The target is a thermonuclease family protein from Listeria.

Target sequence: MIDGDTLILAMGNQQKRVRLLLIDTPESVKPGVSVQPVAKEASDYLKESLTDQDVTYAYDLGNKQDKYGRELCYVFVEGTLVQKDLIERGYGIVRYAEAPNTTYLEELKNAEKIAKEQHFGVWGIDDYVQSKNGDEWFCCKVF

Starting binder sequence: GPDGIQAYPSPEDLIEAMERRVRAFNERGSRADRRRAAELLDRMREYANRDDDLFFAYADQLAAVLSQ

The predicted pose of the binder on its target:
Amino acid sequence: MIDGDTLILAMGNQQKRVRLLLIDTPESVKPGVSVQPVAKEASDYLKESLTDQDVTYAYDLGNKQDKYGRELCYVFVEGTLVQKDLIERGYGIVRYAEAPNTTYLEELKNAEKIAKEQHFGVWGIDDYVQSKNGDEWFCCKVF
Amino acid sequence: GPDGIQAYPSPEDLIEAMERRVRAFNERGSRADRRRAAELLDRMREYANRDDDLFFAYADQLAAVLSQ
């Protein structure tokens, strides 16, 4: 199962599932659901970014794990925040912001604004990203 | 480097990495440890994308054997 907002980190001799904080990427492997547009591009880009690279990670100030036991982290490759890199290219949107796990929220929102203005990735598809009351999501009916 | 760690986008990528490590380990490990490593790798394959708790438990055990 490959998507653009999860990965596995080797933390010593432990292999940990990671959910990237503050981002949602289009879903490519949800059972019973068609692959969302840009999903493969997002997952391919994440895989390319991680290939043959050492990474670092950080927790934020809130919960370190979600209810599924996934680590809630920021991940960095060559000093670049992976969430920011994905969002700048329109491979993800800012989502799931819950204080106090919001340290990079403003930086990611700034990156998202640029991607939206430039119509990159998901932002280049009319009506694909929906919004209401400050929340954003991928529309399940994109023609 | 000593401050960086490895990341894998999927269980399949982790399995490929572990396969490479097991092959290298076969050149230096005891017969018992080589057998244990092969069994653990088979368990990772069995539970990949089917049972995350078991998959990662076997992955952690394999990493420990390979680190000896």
């Amino acid at each position: 199962m490959i998507d653009g907002d999860t990965l596995i980190l080797a933390m010593g001799n432990q292999q940990k599932r990671v959910r990237l904080l503050l981002i949602d990427t289009p879903e490519s492997v949800k059972p019973g659901v068609s692959v969302q547009p840009v999903a493969k591009e997002a997952s391919d880009y994440l895989k390319e970014s991680l290939t043959d690279q050492d990474v670092t990670y950080a927790y934020d100030l809130g919960n370190k794990q979600d209810k599924y036991g996934r680590e809630l982290c920021y991940v960095f490759v060559e000093g670049t925040l992976v969430q920011k890199d994905l969002i700048e290219r329109g491979y993800g949107i800012v989502r799931y912001a819950e204080a106090p796990n919001t340290t990079y929220l403003e930086e990611l929102k700034n990156a998202e604004k640029i991607a939206k203005e430039q119509h990159f990735g998901v932002w280049g598809i009319d009506d694909y990203v929906q919004s209401k009351n400050g929340d954003e999501w991928f529309c399940c009916k994109v023609f | 480097g000593p401050d960086g760690i490895q990341a894998y986008p999927s269980p399949e990528d982790l399995i490929e990495a572990m396969e490479r490590r097991v092959r290298a380990f076969n050149e230096r490990g005891s017969r018992a440890d080589r057998r244990r490593a092969a069994e653990l790798l088979d368990r990772m394959r069995e539970y990949a994308n089917r049972d995350d708790d078991l998959f990662f438990a076997y992955a952690d055990q394999l990493a420990a054997v390979l680190s000896q």

All structures and effects on binding described here come from computational prediction, not from laboratory measurement.

## Candidate 1: Positions 7 and 8

Substituting Ala7Ser and Tyr8Phe in the binder's N-terminal loop is computed to be highly unfavorable. Ala7 normally rests against the target's Leu50 and Val55, while Tyr8 lies against the target's Ile8 and shares a backbone hydrogen bond with it. The candidate cannot be placed reliably on the target. Serine may be too polar for its hydrophobic neighbors, or the tyrosine hydroxyl may matter.

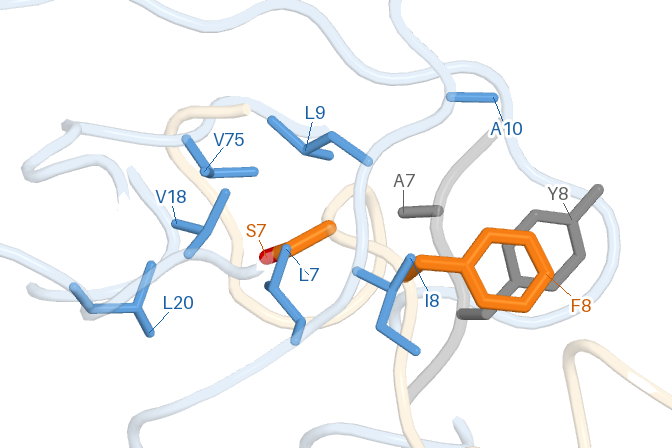
Ala7Ser and Tyr8Phe overlaid on the earlier pose near target Leu7, Ile8, Leu9 and Ala10, with old side chains in gray, new ones in orange and target residues in blue. In every panel, a dashed line is a polar contact in that particular model; the text follows the consensus of the predictions, so the two can differ.

## Candidate 2: Positions 13 and 56

With Asp13Pro and Phe56Ile, the binder is far inferior by the score. Asp13, in helix 1, formed a salt bridge with the target's Lys47, and Phe56, in helix 3, covered the target's Ile8, Gln15 and Arg17. The binder now docks differently: Pro13 meets target Ala58, Phe76 and Tyr104, and Ile56 grazes target Tyr59. Removing a charge and an aromatic ring together probably undermines the original site.

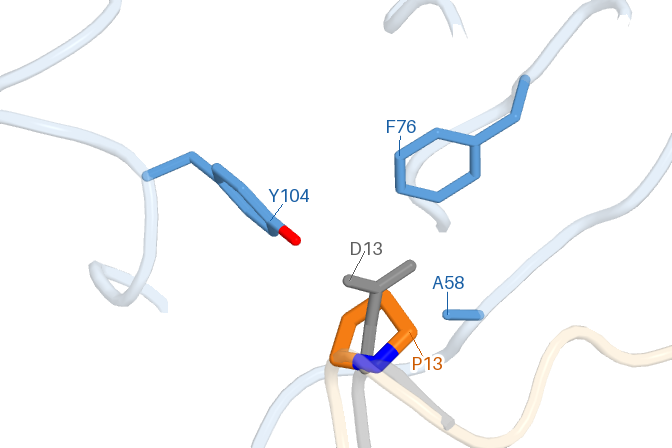
Asp13Pro beside target Ala58, Phe76 and Tyr104, with the old binder overlaid on the new pose.

## Candidate 3: Positions 11 and 56

Pro11Tyr with Phe56Ser is predicted to destabilize the complex severely. Both original residues touch the target's Ile8, and without them no dependable binding mode emerges. Serine is much too small to cover the surface that Phe56 did, although the bulky tyrosine in helix 1 may also contribute.

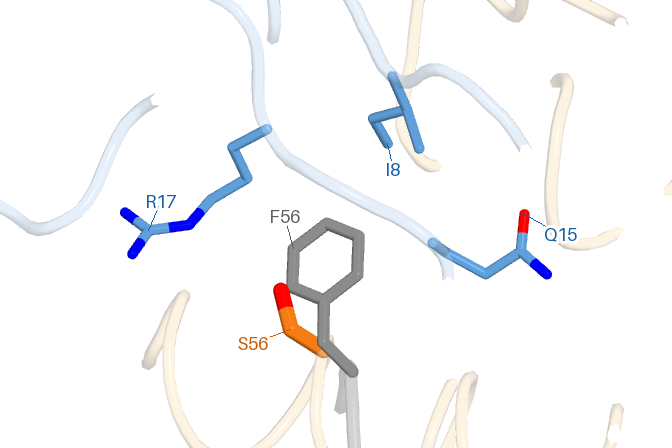
Phe56Ser with target Ile8, Gln15 and Arg17.

## Candidate 4: Positions 4 and 8

The loop substitutions Gly4Phe and Tyr8Met are expected to hurt greatly. Gly4 only brushes target Asp54, Val55 and Thr56, whereas Tyr8 sits against target Ile8. The candidate's placement is uncertain. Phenylalanine may restrict a backbone that glycine left flexible, and methionine lacks the flat ring of tyrosine.

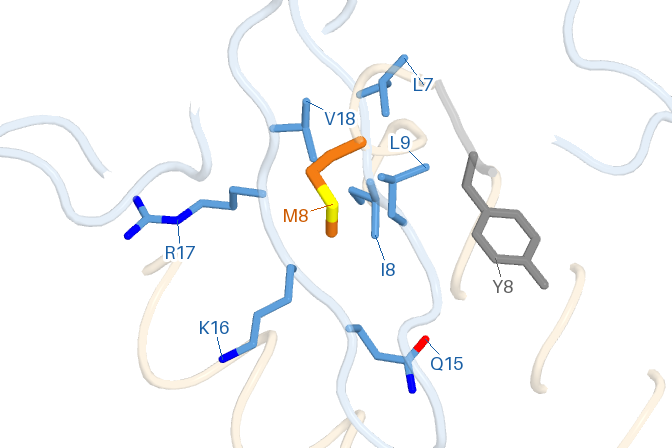
Tyr8Met overlaid on the earlier pose near target Ile8, Gln15, Lys16 and Arg17.

## Candidate 5: Positions 8 and 13

Combining Tyr8Trp and Asp13Ser proves markedly inferior by the score. The prediction does not settle on a complex. Tryptophan keeps an aromatic ring for the target's Ile8 but needs more room, and neutral serine cannot reproduce the salt bridge from Asp13 to the target's Lys47. Either could be responsible.

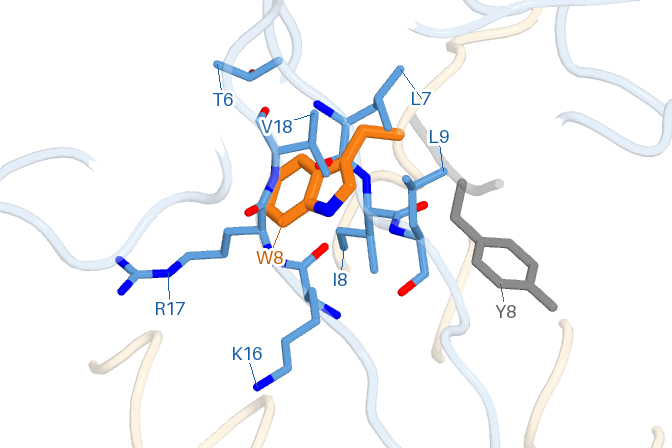
Tyr8Trp overlaid on the earlier pose near target Thr6, Leu7, Ile8 and Arg17.

## Candidate 6: Positions 4 and 56

Gly4Asp and Phe56Pro together are computed to be strongly unfavorable. Where glycine made little contact, Asp4 presses against the target's Asp54, bringing two negative charges together. Pro56 only skims target Gln15 and Arg17 and no longer reaches target Ile8.

Elsewhere, binder Asp52 loses its contact and salt bridge with target Arg17, while binder Asp60 gains a hydrogen bond involving the backbone at target Gln15. Charge repulsion and distortion of helix 3 by proline plausibly outweigh that gain.

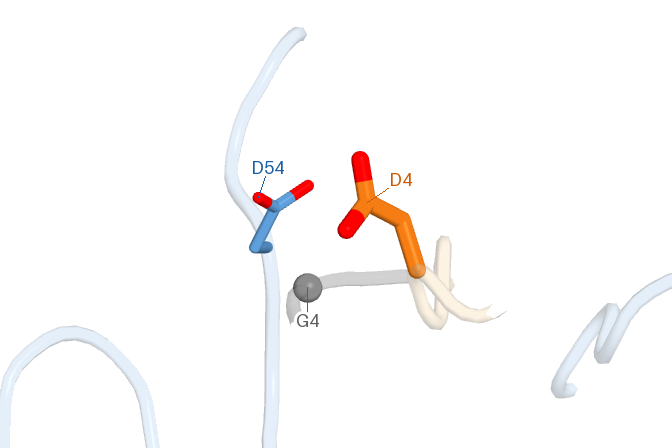
Gly4Asp beside target Asp54, with the old binder overlaid on the new pose.

## Candidate 7: Positions 6 and 10

A large destabilization of the complex is predicted for Gln6Asp with Ser10Lys. Gln6 makes a backbone hydrogen bond with target Ala10 and another hydrogen bond with target Asp54, while Ser10 lightly touches target Ile2 and Ile8. No reliable arrangement is found for the candidate. An aspartate at position 6 could repel Asp54, though the lysine's effect cannot be separated from this.

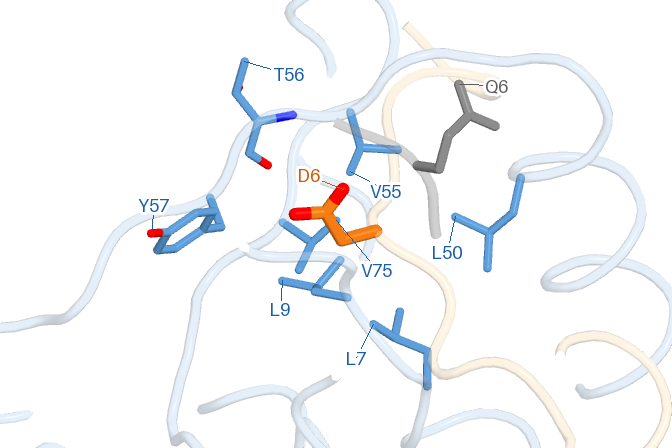
Gln6Asp overlaid on the earlier pose near target Leu9, Leu50, Val55 and Tyr57.

## Candidate 8: Positions 10 and 63

Ser10Arg paired with Ala63Asn is expected to hurt considerably. In place of serine's faint contacts, Arg10 brings a positive charge close to the target's Lys47. In helix 3, Asn63 trades alanine's packing against target Asn13 for a hydrogen bond to that residue's backbone. The new bond does not rescue the candidate, and repulsion from Lys47 is one likely cost.

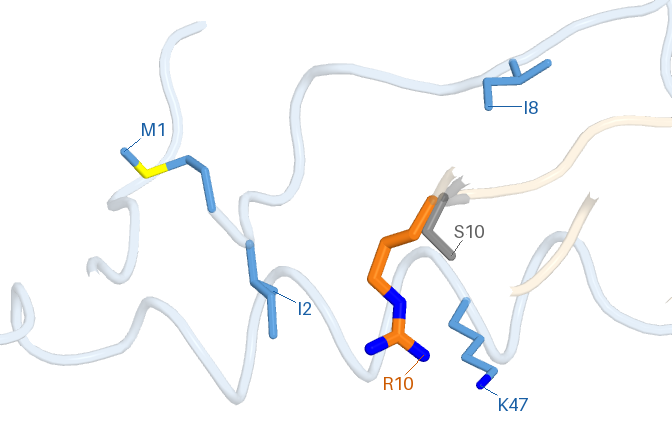
Ser10Arg with target Met1, Ile2, Ile8 and Lys47.

## Candidate 9: Positions 5 and 12

The candidate carrying Ile5Met and Glu12Ile is much inferior by the score. Ile5 nestles against target Leu9, Val55 and Tyr57 and forms a backbone hydrogen bond with Val55; Glu12 hardly reaches target Met1. The new binder has no well-defined position on the target. Unbranched methionine may support strand-like pairing less well than isoleucine, or the change in helix 1 may be disruptive.

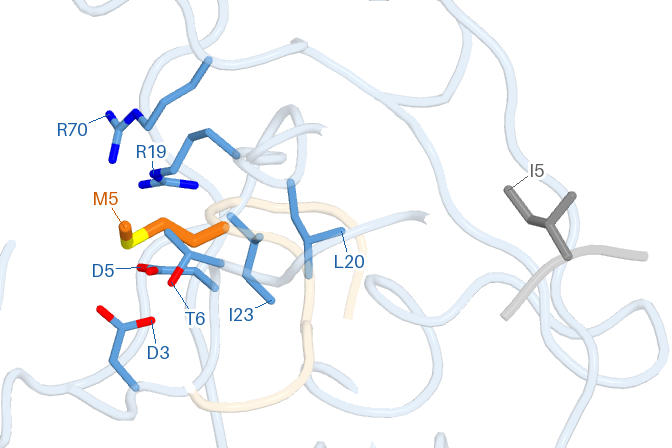
Ile5Met overlaid on the earlier pose, shown with target Asp3, Asp5, Thr6 and Arg19.

## Candidate 10: Positions 56 and 60

In helix 3, Phe56Trp and Asp60Arg are predicted to destabilize the complex substantially. Asp60 originally lies against target Gln14 and hydrogen-bonds to the backbone of target Gln15, next to the surface covered by Phe56. The modelled docking becomes unreliable. Both replacements are larger and may crowd this target strand, and arginine also reverses the charge.

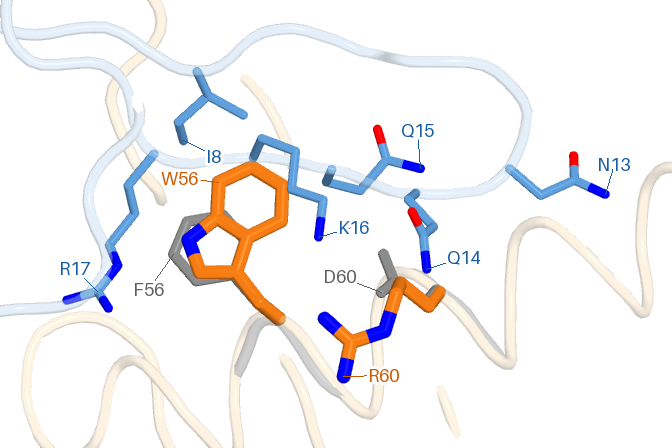
Phe56Trp and Asp60Arg overlaid on the earlier pose near target Ile8, Gln14, Gln15 and Arg17.

## Candidate 11: Positions 52 and 56

Asp52Leu with Phe56Gln is computed to be very unfavorable. Both original residues engage the target's Arg17, Asp52 through a salt bridge and Phe56 through packing. The pair puts a hydrophobic group where a charge was and a polar group where a ring was, which may explain why no convincing complex is obtained.

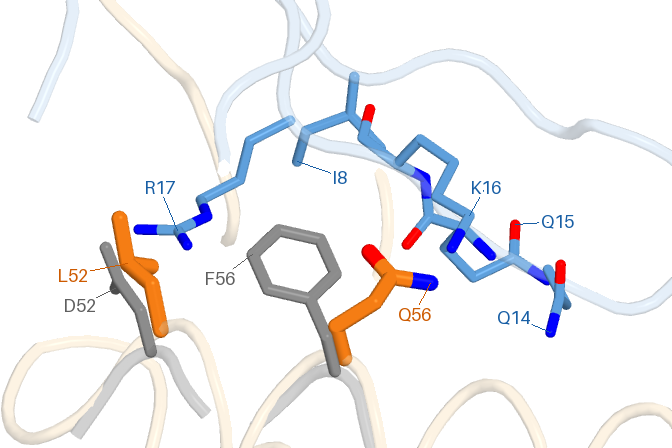
Asp52Leu and Phe56Gln overlaid on the earlier pose near target Ile8, Gln15 and Arg17.

## Candidate 12: Positions 14 and 67

Introducing Leu14Ile and Ser67Phe is expected to hurt badly. Leu14, in helix 1, fits against target Ile8 and Gln15, and Ser67, near the binder's C-terminus, hydrogen-bonds to target Asn13. Where the candidate would sit is unclear. Isoleucine branches closer to the backbone and suits helices less well than leucine, while phenylalanine has no hydroxyl to offer Asn13; either might matter.

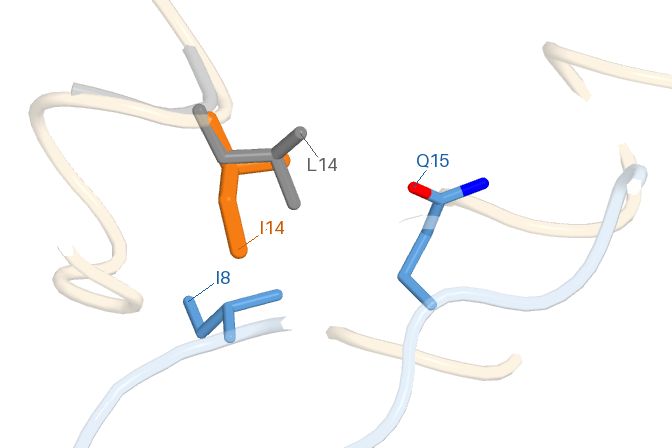
Leu14Ile overlaid on the earlier pose near target Ile8 and Gln15.

## Candidate 13: Positions 49 and 63

Asn49Met with Ala63Gln is inferior by the score, though less drastically than the preceding candidates. Loop residue Asn49 just grazed target Met1, and its replacement makes no consistent contact. Gln63 rests against target Asn13 as alanine did. These small differences do not explain the decline.

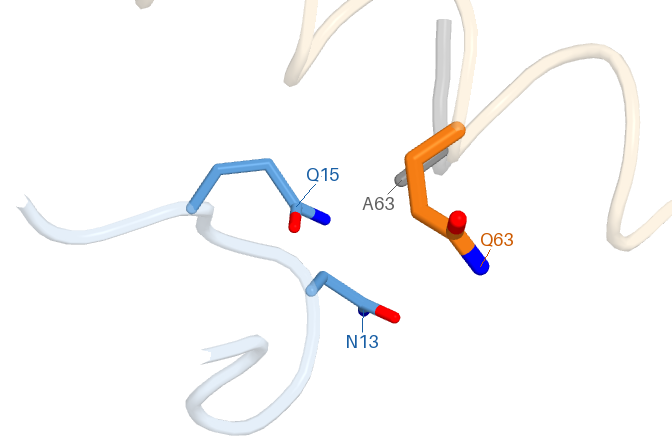
Ala63Gln with target Asn13 and Gln15.

## Candidate 14: Positions 7 and 10

For Ala7Ser with Ser10Asn, the computed effect is again highly unfavorable. Ala7's contact with target Leu50 and Val55 and Ser10's light contact with target Ile2 and Ile8 give way to an undetermined binding mode. Both candidates containing Ser7 fare poorly, which suggests that this hydrophobic spot disfavors a hydroxyl, but each carries a second substitution.

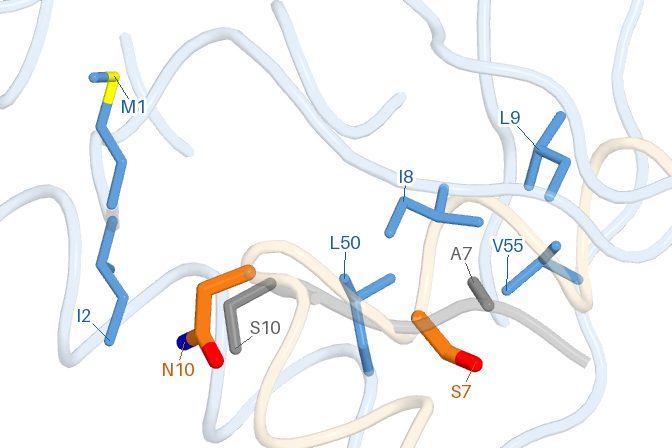
Ala7Ser and Ser10Asn overlaid on the earlier pose near target Ile2, Ile8, Leu50 and Val55.

## Candidate 15: Positions 11 and 27

Pro11Glu and Glu27Arg, both in helix 1, are predicted to stabilize the complex. Proline's contact with target Ile8 is replaced by a salt bridge from Glu11 to target Arg17, which also pairs with binder Asp52. Position 27 has no consistent target contact before or after. The added salt bridge is the likelier source of the gain, although an indirect effect of Arg27 is possible. Both substitutions are carried forward in what is now the best design so far.

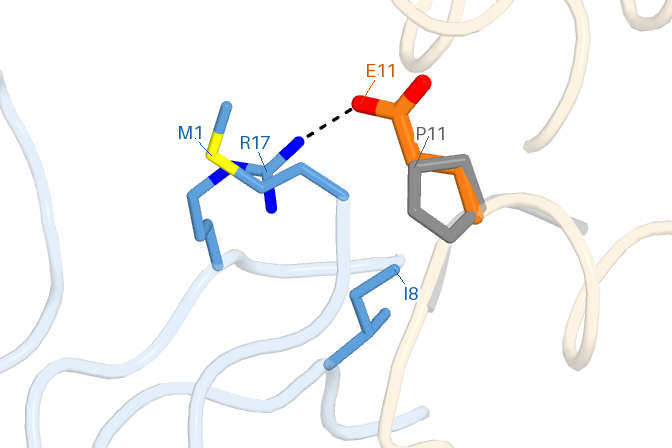
Pro11Glu with target Met1, Ile8 and Arg17.

## Candidate 16: Positions 8 and 60

Against the best design so far, Tyr8His with Asp60His is far inferior by the score. Neither histidine keeps a lasting contact, so the interactions of Tyr8 with target Ile8 and of Asp60 with target Gln14 and Gln15 disappear. The binder shifts, also separating its Ser10 from target Ile2, its Glu11 from target Arg17 and its Leu14 from target Gln15. The original pair may help hold the whole interface in register.

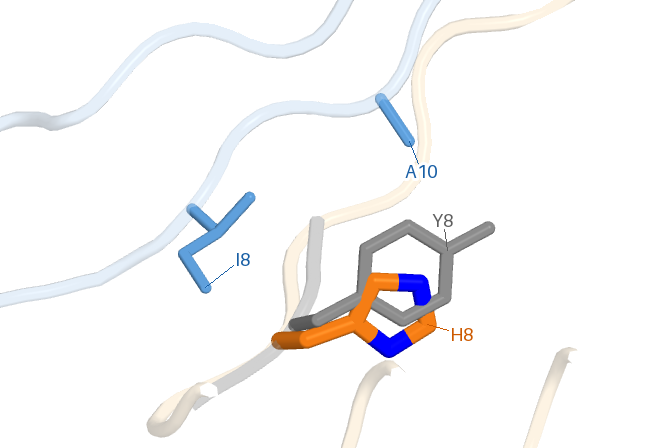
Tyr8His with target Ile8 and Ala10.

## Candidate 17: Positions 5 and 9

Ile5Val and Pro9Ala are expected to help relative to the best design so far. Val5 keeps the backbone hydrogen bond with target Val55 and the packing against target Val55 and Tyr57, but no longer reaches target Leu9. Ala9 still touches target Lys47 and gives up proline's contact with target Leu50.

The lost contacts do not account for an improvement. Valine retains isoleucine's strand-favoring branched shape, and removing the proline ring may let the loop settle more easily against the target. Both substitutions are kept in the new best design so far.

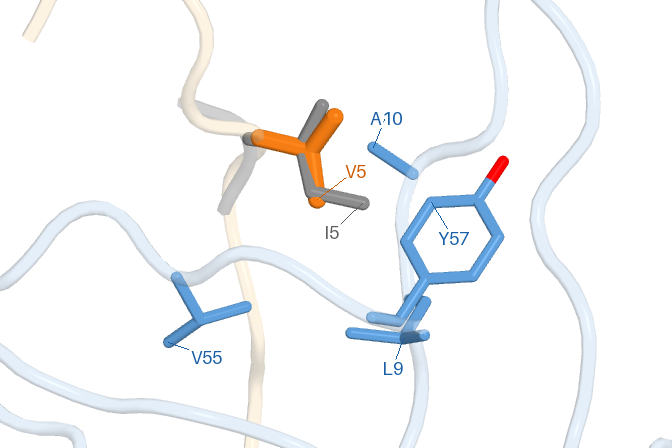
Ile5Val with target Leu9, Ala10, Val55 and Tyr57.

## Candidate 18: Positions 8 and 63

Adding Tyr8Asn and Ala63Leu to the best design so far is predicted to destabilize the complex sharply. No trustworthy placement results. Asparagine offers target Ile8 little of tyrosine's nonpolar surface, and leucine may be too bulky where Ala63 met target Asn13. Neither substitution is retained.

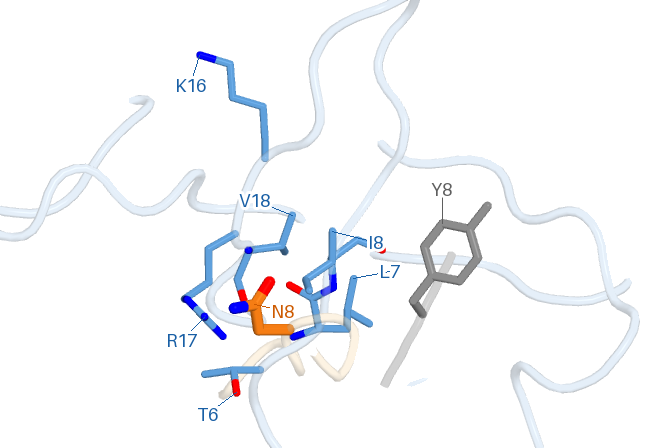
Tyr8Asn overlaid on the earlier pose near target Thr6, Leu7, Ile8 and Arg17.

## What the predictions favor

The best design overall is candidate 17, which carries Ile5Val, Pro9Ala, Pro11Glu and Glu27Arg. It is far superior to the starting binder by the score, and its interface is predicted with confidence.

Final binder sequence: GPDGVQAYASEEDLIEAMERRVRAFNRRGSRADRRRAAELLDRMREYANRDDDLFFAYADQLAAVLSQ

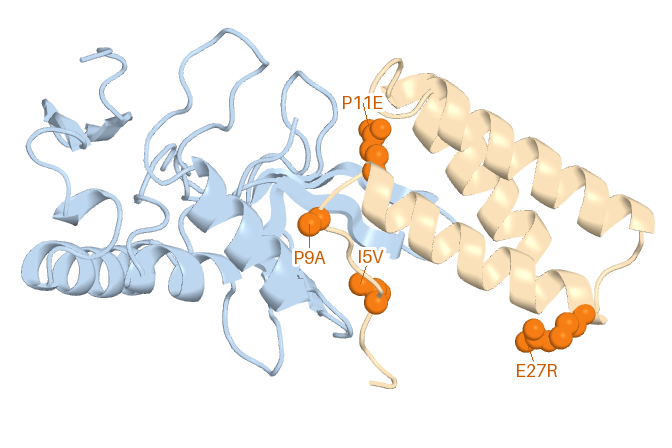
The final complex, with the target in pale blue, the binder in pale orange and the side chains that differ from the start as orange spheres.

Because every candidate changes two residues, the preferences at single positions remain inferences. The predictions favor an N-terminal loop that pairs like a strand, with backbone hydrogen bonds from binder Val5, Gln6 and Tyr8 to target Val55, Ala10 and Ile8, respectively. Compact nonpolar side chains suit binder positions 5, 7 and 9, and binder Gly1 and Gln6 supply hydrogen bonds to target Asp54.

Around the target's Ile8, the favored binder residues are Tyr8, Leu14 and Phe56. Every candidate replacing one of them fares much worse, even with a similar side chain. Acidic residues suit the target's positive charges: binder Glu11 and Asp52 for Arg17, and binder Asp13 for Lys47. Along helix 3, binder Asp60, a small Ala63 and the hydroxyl of Ser67 complement the target stretch from Asn13 to Gln15.

The predictions argue against negative charge near target Asp54, positive charge at binder position 10 near target Lys47, a polar residue at binder position 7, and larger side chains at binder positions 60 and 63.